User: The target is putative lipocalin-3 1 from Rhipicephalus: MAPLRLGIVMMLVVSATAEAHLFKYKELREGCNNTDLKRFWNTTEPIWTHTTAKAPGSDFSCLVDMKINENGSYMIFNRSFYSANTTVKNTLLLKGLVSPGNTFDQPGMLLYHTNGTTYAVENLLYESPDGQCGVFKFSKYPSELRFDLRVKNSSIAKPLDAGCSTFFSETYKYHQRRHHIRSLTVYNLSCQEILQPTKSGC
The starting binder is a nanobody: EVQLVESGGGLVQPGRSLTLSCAASGFTVVDYLMGWYRQAPGKQRELVAAIVLSLTKYADSVKGRFTISRDNAKNSIYLQMNSLRPEDTALYYCAAQQMLGSEIKTYWGQGTQVTVSS

This is the structural model for those sequences.
Amino acid sequence: MAPLRLGIVMMLVVSATAEAHLFKYKELREGCNNTDLKRFWNTTEPIWTHTTAKAPGSDFSCLVDMKINENGSYMIFNRSFYSANTTVKNTLLLKGLVSPGNTFDQPGMLLYHTNGTTYAVENLLYESPDGQCGVFKFSKYPSELRFDLRVKNSSIAKPLDAGCSTFFSETYKYHQRRHHIRSLTVYNLSCQEILQPTKSGC
Amino acid sequence: EVQLVESGGGLVQPGRSLTLSCAASGFTVVDYLMGWYRQAPGKQRELVAAIVLSLTKYADSVKGRFTISRDNAKNSIYLQMNSLRPEDTALYYCAAQQMLGSEIKTYWGQGTQVTVSS
């Protein structure tokens, strides 16, 4: 029987192949060394949230990020989505400060509303070698925590990168009991419609 | 107008504990990145602990000994300092950070002195 400090991971992985242990506890908790948040955001493509692991309730679909501009140490982007069971488009205009000062140990972005108050923190835990997908931790006060598998638009219709898919799955399993989160796929082909401008009246 | 008022500093023996308080007015502490910084004579001001949303961060030199906390009802932050050492002697500042346009604005308190000596 494996040692207890590895037993939980071994017990959770018993339902998978013998090679399912691709990532260590530290990587699942703190992220991998090969991530670069500025490089991931260095794009004009829409960035989709394909799958999220979050607490039940306040569901969303078709979550997509579109960078508008960047200026020195920050970027400005729209985050658009449909609230659960609706087709009403919601758009947040956000400012992100990349790796602000000495505030965080991990590659991350502190997100602000346009009025300068804090919105959330996001950390990039895993990034595919081609930079087409990543796994993010999203933290919002008072207790919202979720993990997102995000994919750039040019790759969204292709099979998911195996590294991103595996890291997301292992991250979900590691955090599932601690945070009572569930996995939900939030992208489908009809989501592309959110990218179109909202129809205006005359 | 933004004001930050620190309190709770003093002279303590090594190994003892002290709690610093910072009362904020003119803004809501949960909406800002809040932190404790310290500056010893002849040294640069350094981050001790920060709190933003639900996340905390500590300088390596204080991890496991110091705890930052926030009380939204009192619009205040605290620094619990345990197992104090002579090298913790410094003027301790409360700070709040806001993004104004494309710049970060930091608001500072006047500081509270902590002296650790036998």
Where do they meet?

Model: All structures and binding effects here come from computation, not measurement. Numbering runs sequentially along each chain, without an antibody scheme.

The site spans strands and loops. The binder's CDR1 lies by target Thr117, Thr118 and Tyr141, CDR2 reaches from Phe104 to Pro142, and CDR3 covers Tyr74, Lys95, Leu97 and Tyr112. Each step makes replacements in the template, the best binder so far.

User: How is the predicted favourability of binding affected by aspartate 31 to glycine with glycine 101 to arginine?

Model: It goes down, so the template stays. Binder Asp31 rests against target Thr117 and hydrogen-bonds to Thr118, while binder Gly101 bonds through its backbone to target Lys95. The variant has no reliable modelled position, and neither replacement can be blamed alone.

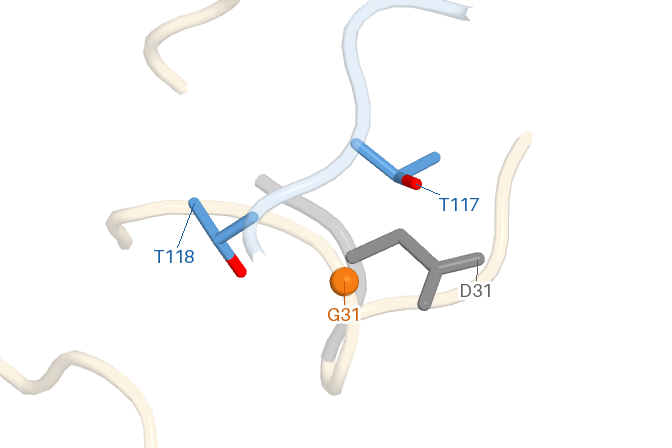
Aspartate 31 to glycine, with the old side chain gray, the new residue orange, and target Thr117 and Thr118 blue. These views use one predicted model apiece and draw its polar contacts as dashes; the text follows the consensus of the predictions, so the two can differ.

User: Is the glutamine 98 to histidine variant predicted to bind less well than the template?

Model: No, about as well, and glutamine stays. Binder Gln98 has no steady contact, whereas histidine leans on target Gly116, apparently adding little.

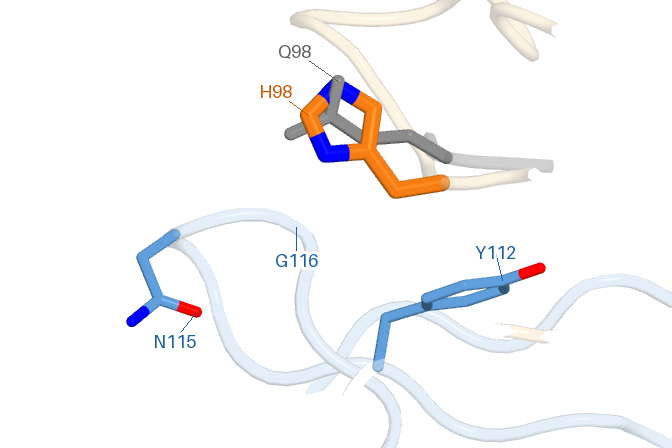
Glutamine 98 to histidine, beside target Tyr112, Asn115 and Gly116.

User: Characterise the effect of valine 30 to tryptophan.

Model: Unfavourable: predicted binding suffers, so valine stays. Binder Val30 sits against target Tyr141. The variant cannot be placed with confidence, but a bulky indole may not fit there.

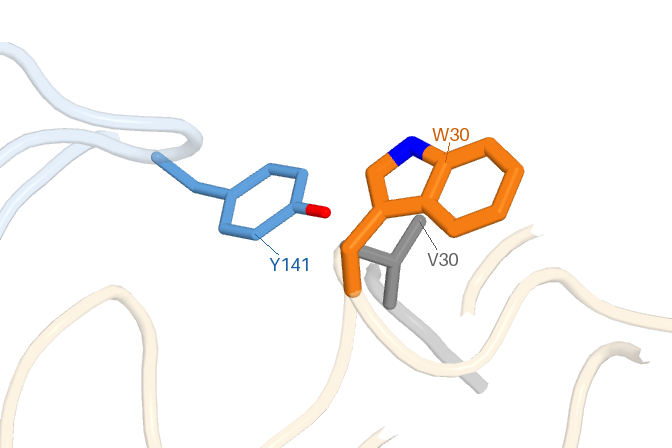
Valine 30 to tryptophan, beside target Tyr141.

User: What do lysine 57 to histidine and serine 102 to tryptophan do to the strength of the complex?

Model: Nothing notable is predicted, and neither is kept. Binder His57 retains lysine's hydrogen bond to the target Asn102 backbone and adds one to Thr103, but loses the Phe104 contact and Asp105 salt bridge. Binder Trp102 spreads across target Asn69 to Asn71 and Tyr74 to Ile76, where serine touches only Tyr74. Gains and losses may cancel.

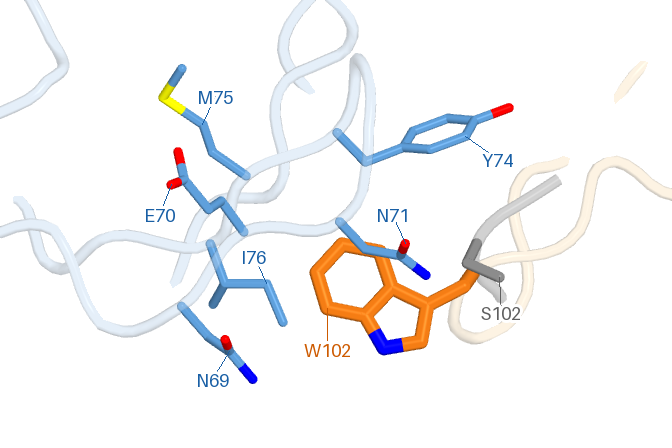
Serine 102 to tryptophan, with target Asn69, Glu70, Asn71, Tyr74, Met75 and Ile76.

User: How does the computed favourability of binding respond to leucine 53 to valine with methionine 99 to asparagine?

Model: It falls, and both are dropped. Binder Leu53 contacts target Thr118, Tyr119, Ala120 and Tyr141, and binder Met99 lies among target Tyr74, Lys95 and Tyr112. Short, polar asparagine may suit those rings poorly, but the variant's placement is uncertain and the replacements are not separated.

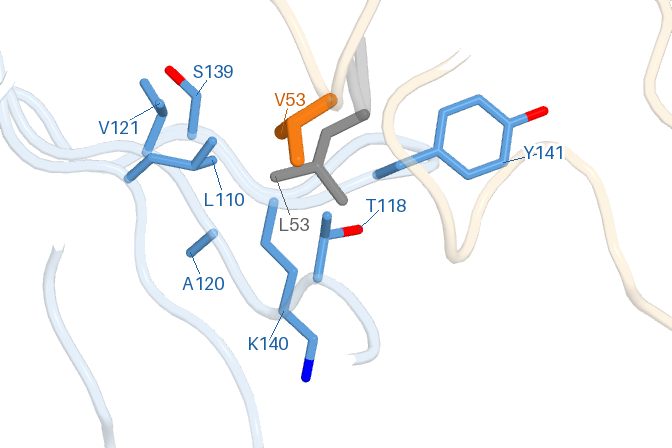
Leucine 53 to valine, near target Thr118, Ala120, Val121 and Tyr141.

User: With lysine 57 to valine and serine 102 to isoleucine, is the nanobody expected to bind less well?

Model: Yes, less well, so the template stands. Valine cannot reproduce binder Lys57's salt bridge to target Asp105, and isoleucine adds branched bulk where binder Ser102 meets target Tyr74. Either could matter, and no dependable structure settles it.

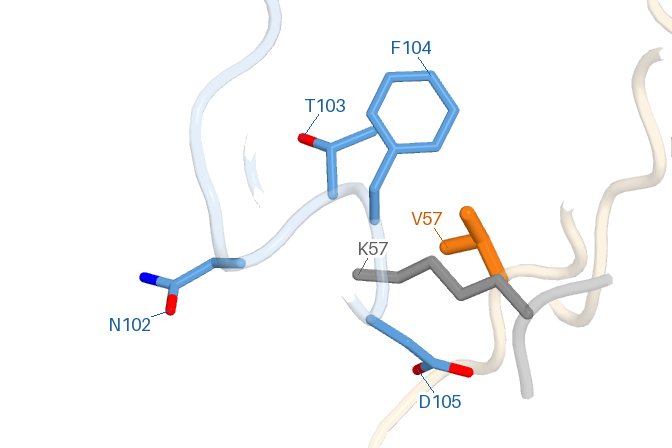
Lysine 57 to valine, with target Asn102, Thr103, Phe104 and Asp105.

User: How would you characterise methionine 99 to phenylalanine?

Model: Favourable: predicted binding improves, and this becomes the template. Binder Phe99 keeps methionine's contacts with target Tyr74, Lys95 and Tyr112, and its backbone gains a hydrogen bond to Lys95. A rigid ring plausibly fits better among two tyrosines and lysine's hydrocarbon stem.

Elsewhere, binder Tyr32 and Leu100 pick up target Thr117 and Asn115, respectively. Binder Ser54 loses its bond to target Pro142, Lys57 its salt bridge, and Arg70 its contact with target Tyr141.

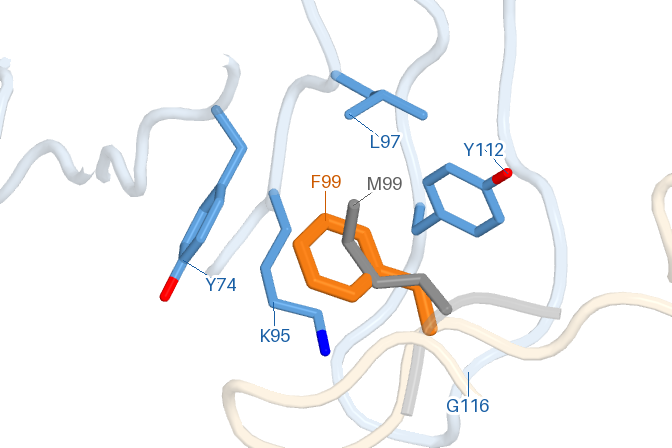
Methionine 99 to phenylalanine, among target Tyr74, Lys95, Leu97 and Tyr112.

User: What do serine 54 to aspartate and threonine 56 to glutamine do to the complex's modelled strength?

Model: They strengthen it, and both enter the template. Binder Ser54 only grazes target Tyr141 and Pro142, whereas aspartate presses against Tyr141 and hydrogen-bonds to the Ser143 backbone, a natural role for a carboxylate. Binder Thr56 brushes target Phe104, while glutamine finds no steady partner.

The Lys57 salt bridge also returns, and binder Leu53 and Phe99 reach target Val121 and Leu97, though binder Tyr32 leaves target Thr117. The credit belongs to the pair.

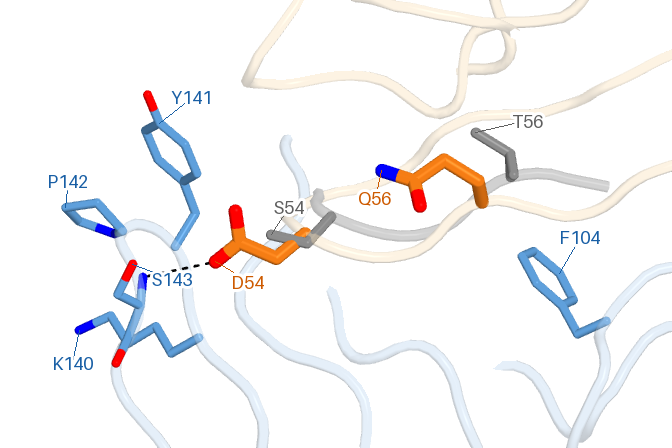
Serine 54 to aspartate and threonine 56 to glutamine, with target Phe104, Tyr141, Pro142 and Ser143.

User: How is the predicted thermodynamic favourability of binding affected by glycine 101 to glutamine?

Model: It goes down, so glycine stays. The backbone bond to target Lys95 survives, but the side chain adds no contact. Binder Leu53 loses target Val121 and binder Lys57 its salt bridge. The local contacts do not explain the decline.

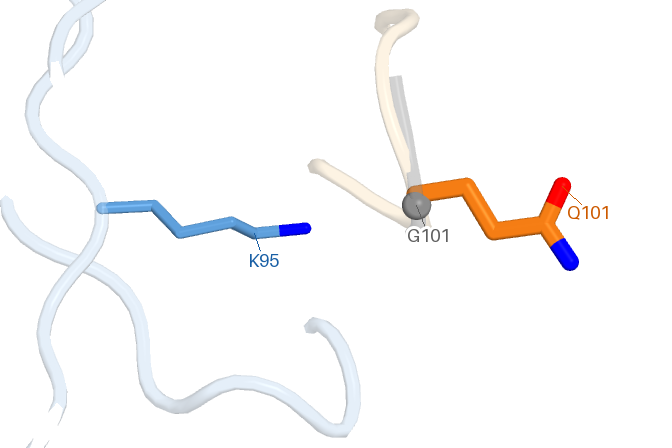
Glycine 101 to glutamine, beside target Lys95.

User: Does the leucine 53 to alanine variant bind less well in the predictions?

Model: No, it is predicted to bind better and becomes the template. Binder Leu53 touches target Tyr119, Ala120, Val121 and Tyr141. Alanine keeps only Tyr141, while binder Tyr32 regains target Thr117. Perhaps the smaller residue lets neighbouring loops settle, though the contacts alone do not establish that.

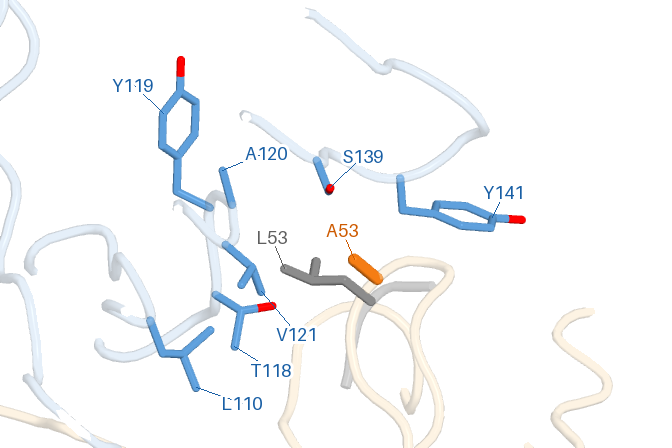
Leucine 53 to alanine, near target Tyr119, Ala120, Val121 and Tyr141.

User: Characterise alanine 50 to glycine together with aspartate 54 to asparagine.

Model: Very unfavourable: predicted binding suffers greatly, and neither is kept. Binder Ala50 has no steady contact, and glycine merely skims target Phe104. Binder Asn54 trades aspartate's contacts with target Tyr141 and Ser143 for a bond to the Lys140 backbone. Lost charge, a looser CDR2, or both may be responsible.

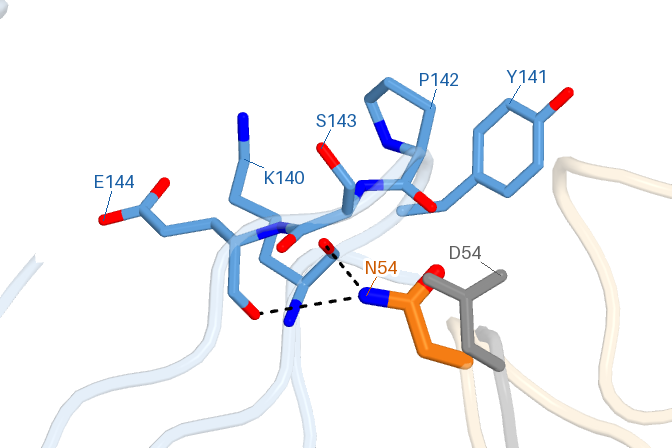
Aspartate 54 to asparagine, alongside target Lys140 through Glu144.

User: What does leucine 100 to glycine do to the computed strength of the complex?

Model: It weakens it sharply, so leucine stays. Binder Leu100 rests on target Asn115. The variant has no trustworthy placement, but glycine removes that side chain and may loosen the loop carrying binder Phe99.

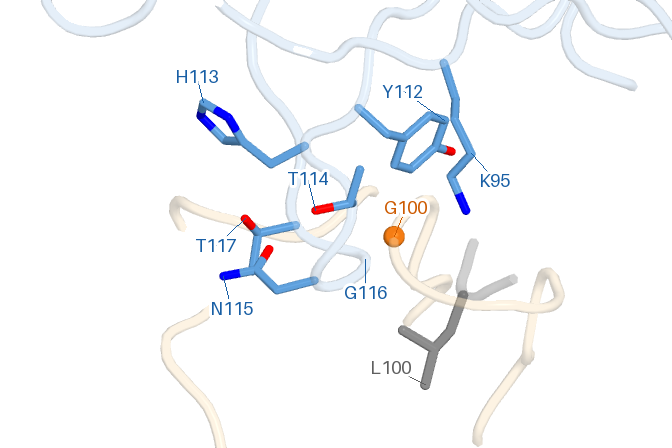
Leucine 100 to glycine, overlaid on the template's pose, near target Lys95, Tyr112 and Asn115.

User: How do aspartate 54 to glutamate and lysine 57 to glutamate affect the predicted favourability of binding?

Model: It drops steeply, and the template stands. Binder Glu54 still bonds to the target Ser143 backbone but leaves Tyr141. Binder Glu57 scarcely reaches target Phe104, on which lysine rests. The nanobody shifts, and its Tyr32 loses target Thr117. Repulsion near target Asp105 could contribute, as could the extra length at binder position 54.

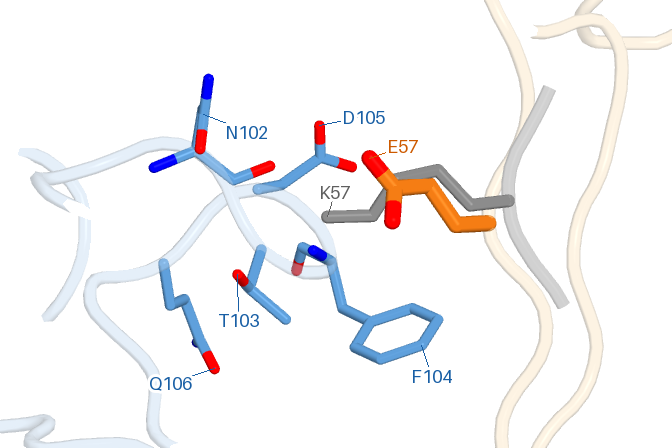
Lysine 57 to glutamate, alongside target Asn102 through Gln106.

User: Is a variant with leucine 33 to arginine and aspartate 54 to asparagine expected to bind less well?

Model: Yes, far less well, and both are discarded. Binder Arg33 keeps leucine's contact with target Leu110 and adds Thr103, but brings charge to a hydrophobic spot. Binder Asn54 bonds to the target backbone at Lys140 and Pro142, giving up Tyr141 and Ser143. Asparagine features in two large declines, though never alone.

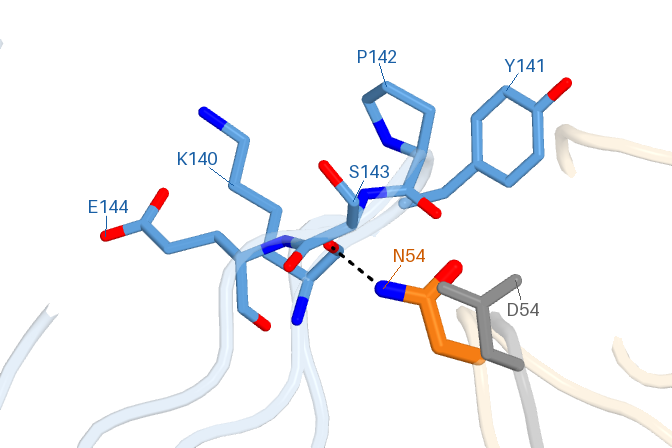
Aspartate 54 to asparagine, with target Lys140, Tyr141, Pro142 and Ser143.

User: Characterise the effect of lysine 57 to phenylalanine.

Model: Strongly unfavourable for predicted binding, so lysine stays. Binder Lys57 lies against target Phe104, yet offering a second ring yields no convincing bound arrangement. This otherwise polar target loop may prefer a polar partner.

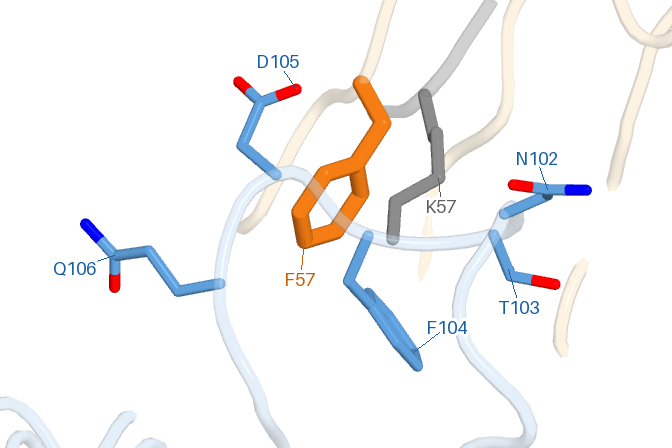
Lysine 57 to phenylalanine, near target Asn102, Phe104 and Asp105.

User: What do alanine 53 to aspartate and lysine 57 to isoleucine do to the complex's predicted strength?

Model: They weaken it greatly, and neither is kept. Aspartate puts charge where binder Ala53 meets target Tyr141, and isoleucine removes the flexible, charged chain beside target Phe104. Either may hurt, but the variant's position is unresolved.

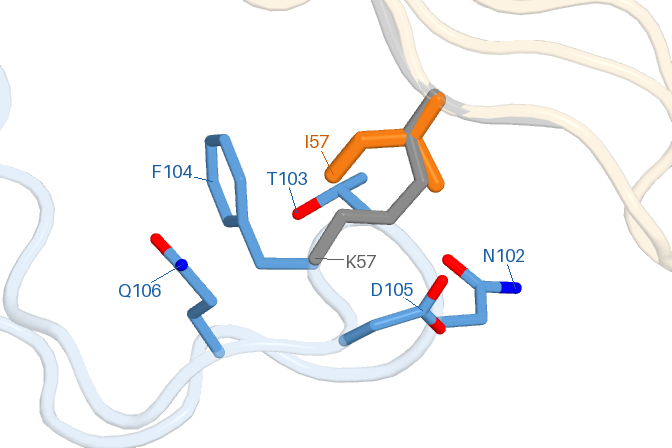
Lysine 57 to isoleucine, overlaid on the template's pose, near target Phe104 and Asp105.

User: How is the modelled favourability of binding affected by leucine 33 to proline?

Model: It falls a long way, so leucine stays. Binder Leu33 makes a hydrophobic contact with target Leu110. Proline may lose that reach and distort the backbone, though no reliable structure shows this.

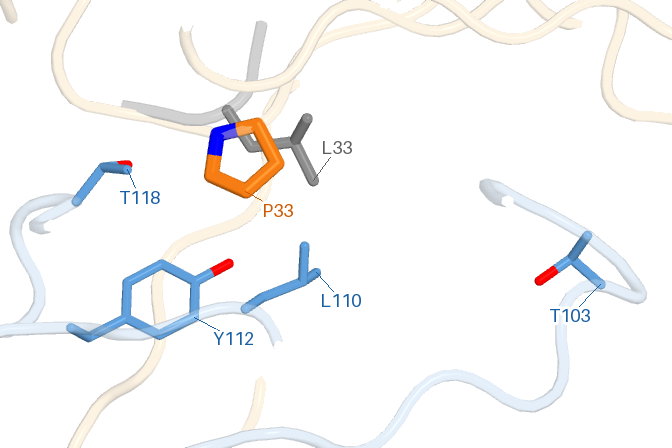
Leucine 33 to proline, near target Thr103, Leu110, Tyr112 and Thr118.

User: Which design ranks highest overall?

Model: The current template: EVQLVESGGGLVQPGRSLTLSCAASGFTVVDYLMGWYRQAPGKQRELVAAIVADLQKYADSVKGRFTISRDNAKNSIYLQMNSLRPEDTALYYCAAQQFLGSEIKTYWGQGTQVTVSS

It differs from the start by Ala53, Asp54, Gln56 and Phe99, and is predicted to bind far better, with a confidently modelled interface.

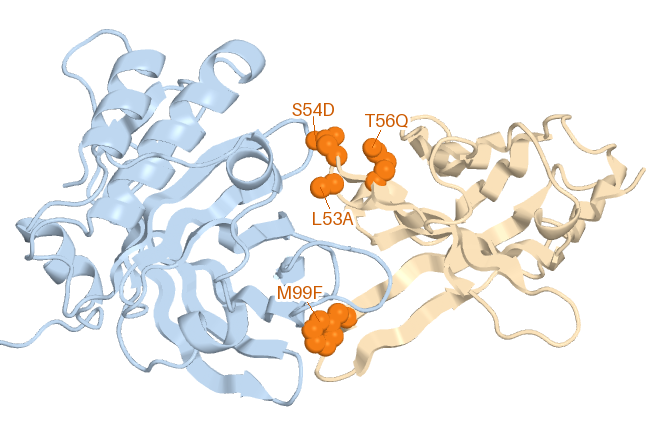
The whole final complex, with the target pale blue, the binder pale orange, and side chains that differ from the start as orange spheres.

User: What does this target want from a binder?

Model: In CDR3, the predictions favour aromatic Phe99 among target Tyr74, Lys95, Leu97 and Tyr112, followed by leucine against target Asn115 and glycine bonding to target Lys95.

In CDR2, they favour small Ala53 against target Tyr141, and Asp54, introduced with Gln56, bonding to the target Ser143 backbone. The binder's hydrophobic Val52 and Leu55 join its Lys57 around target Phe104, while framework Lys63 supplies the salt bridge to target Asp105.

In CDR1, they favour compact Val30 on target Tyr141, Asp31 bonding through its backbone to target Thr118, and hydrophobic Leu33 on target Leu110.

Single replacements argue against binder Trp30, Pro33, Phe57, Gly100 and Gln101. Paired ones caution, less directly, against asparagine or glutamate at 54, acidic or branched hydrophobic residues at 57, and charge at 33 or 53. Overall, the predictions seem to reward fit more than added bulk.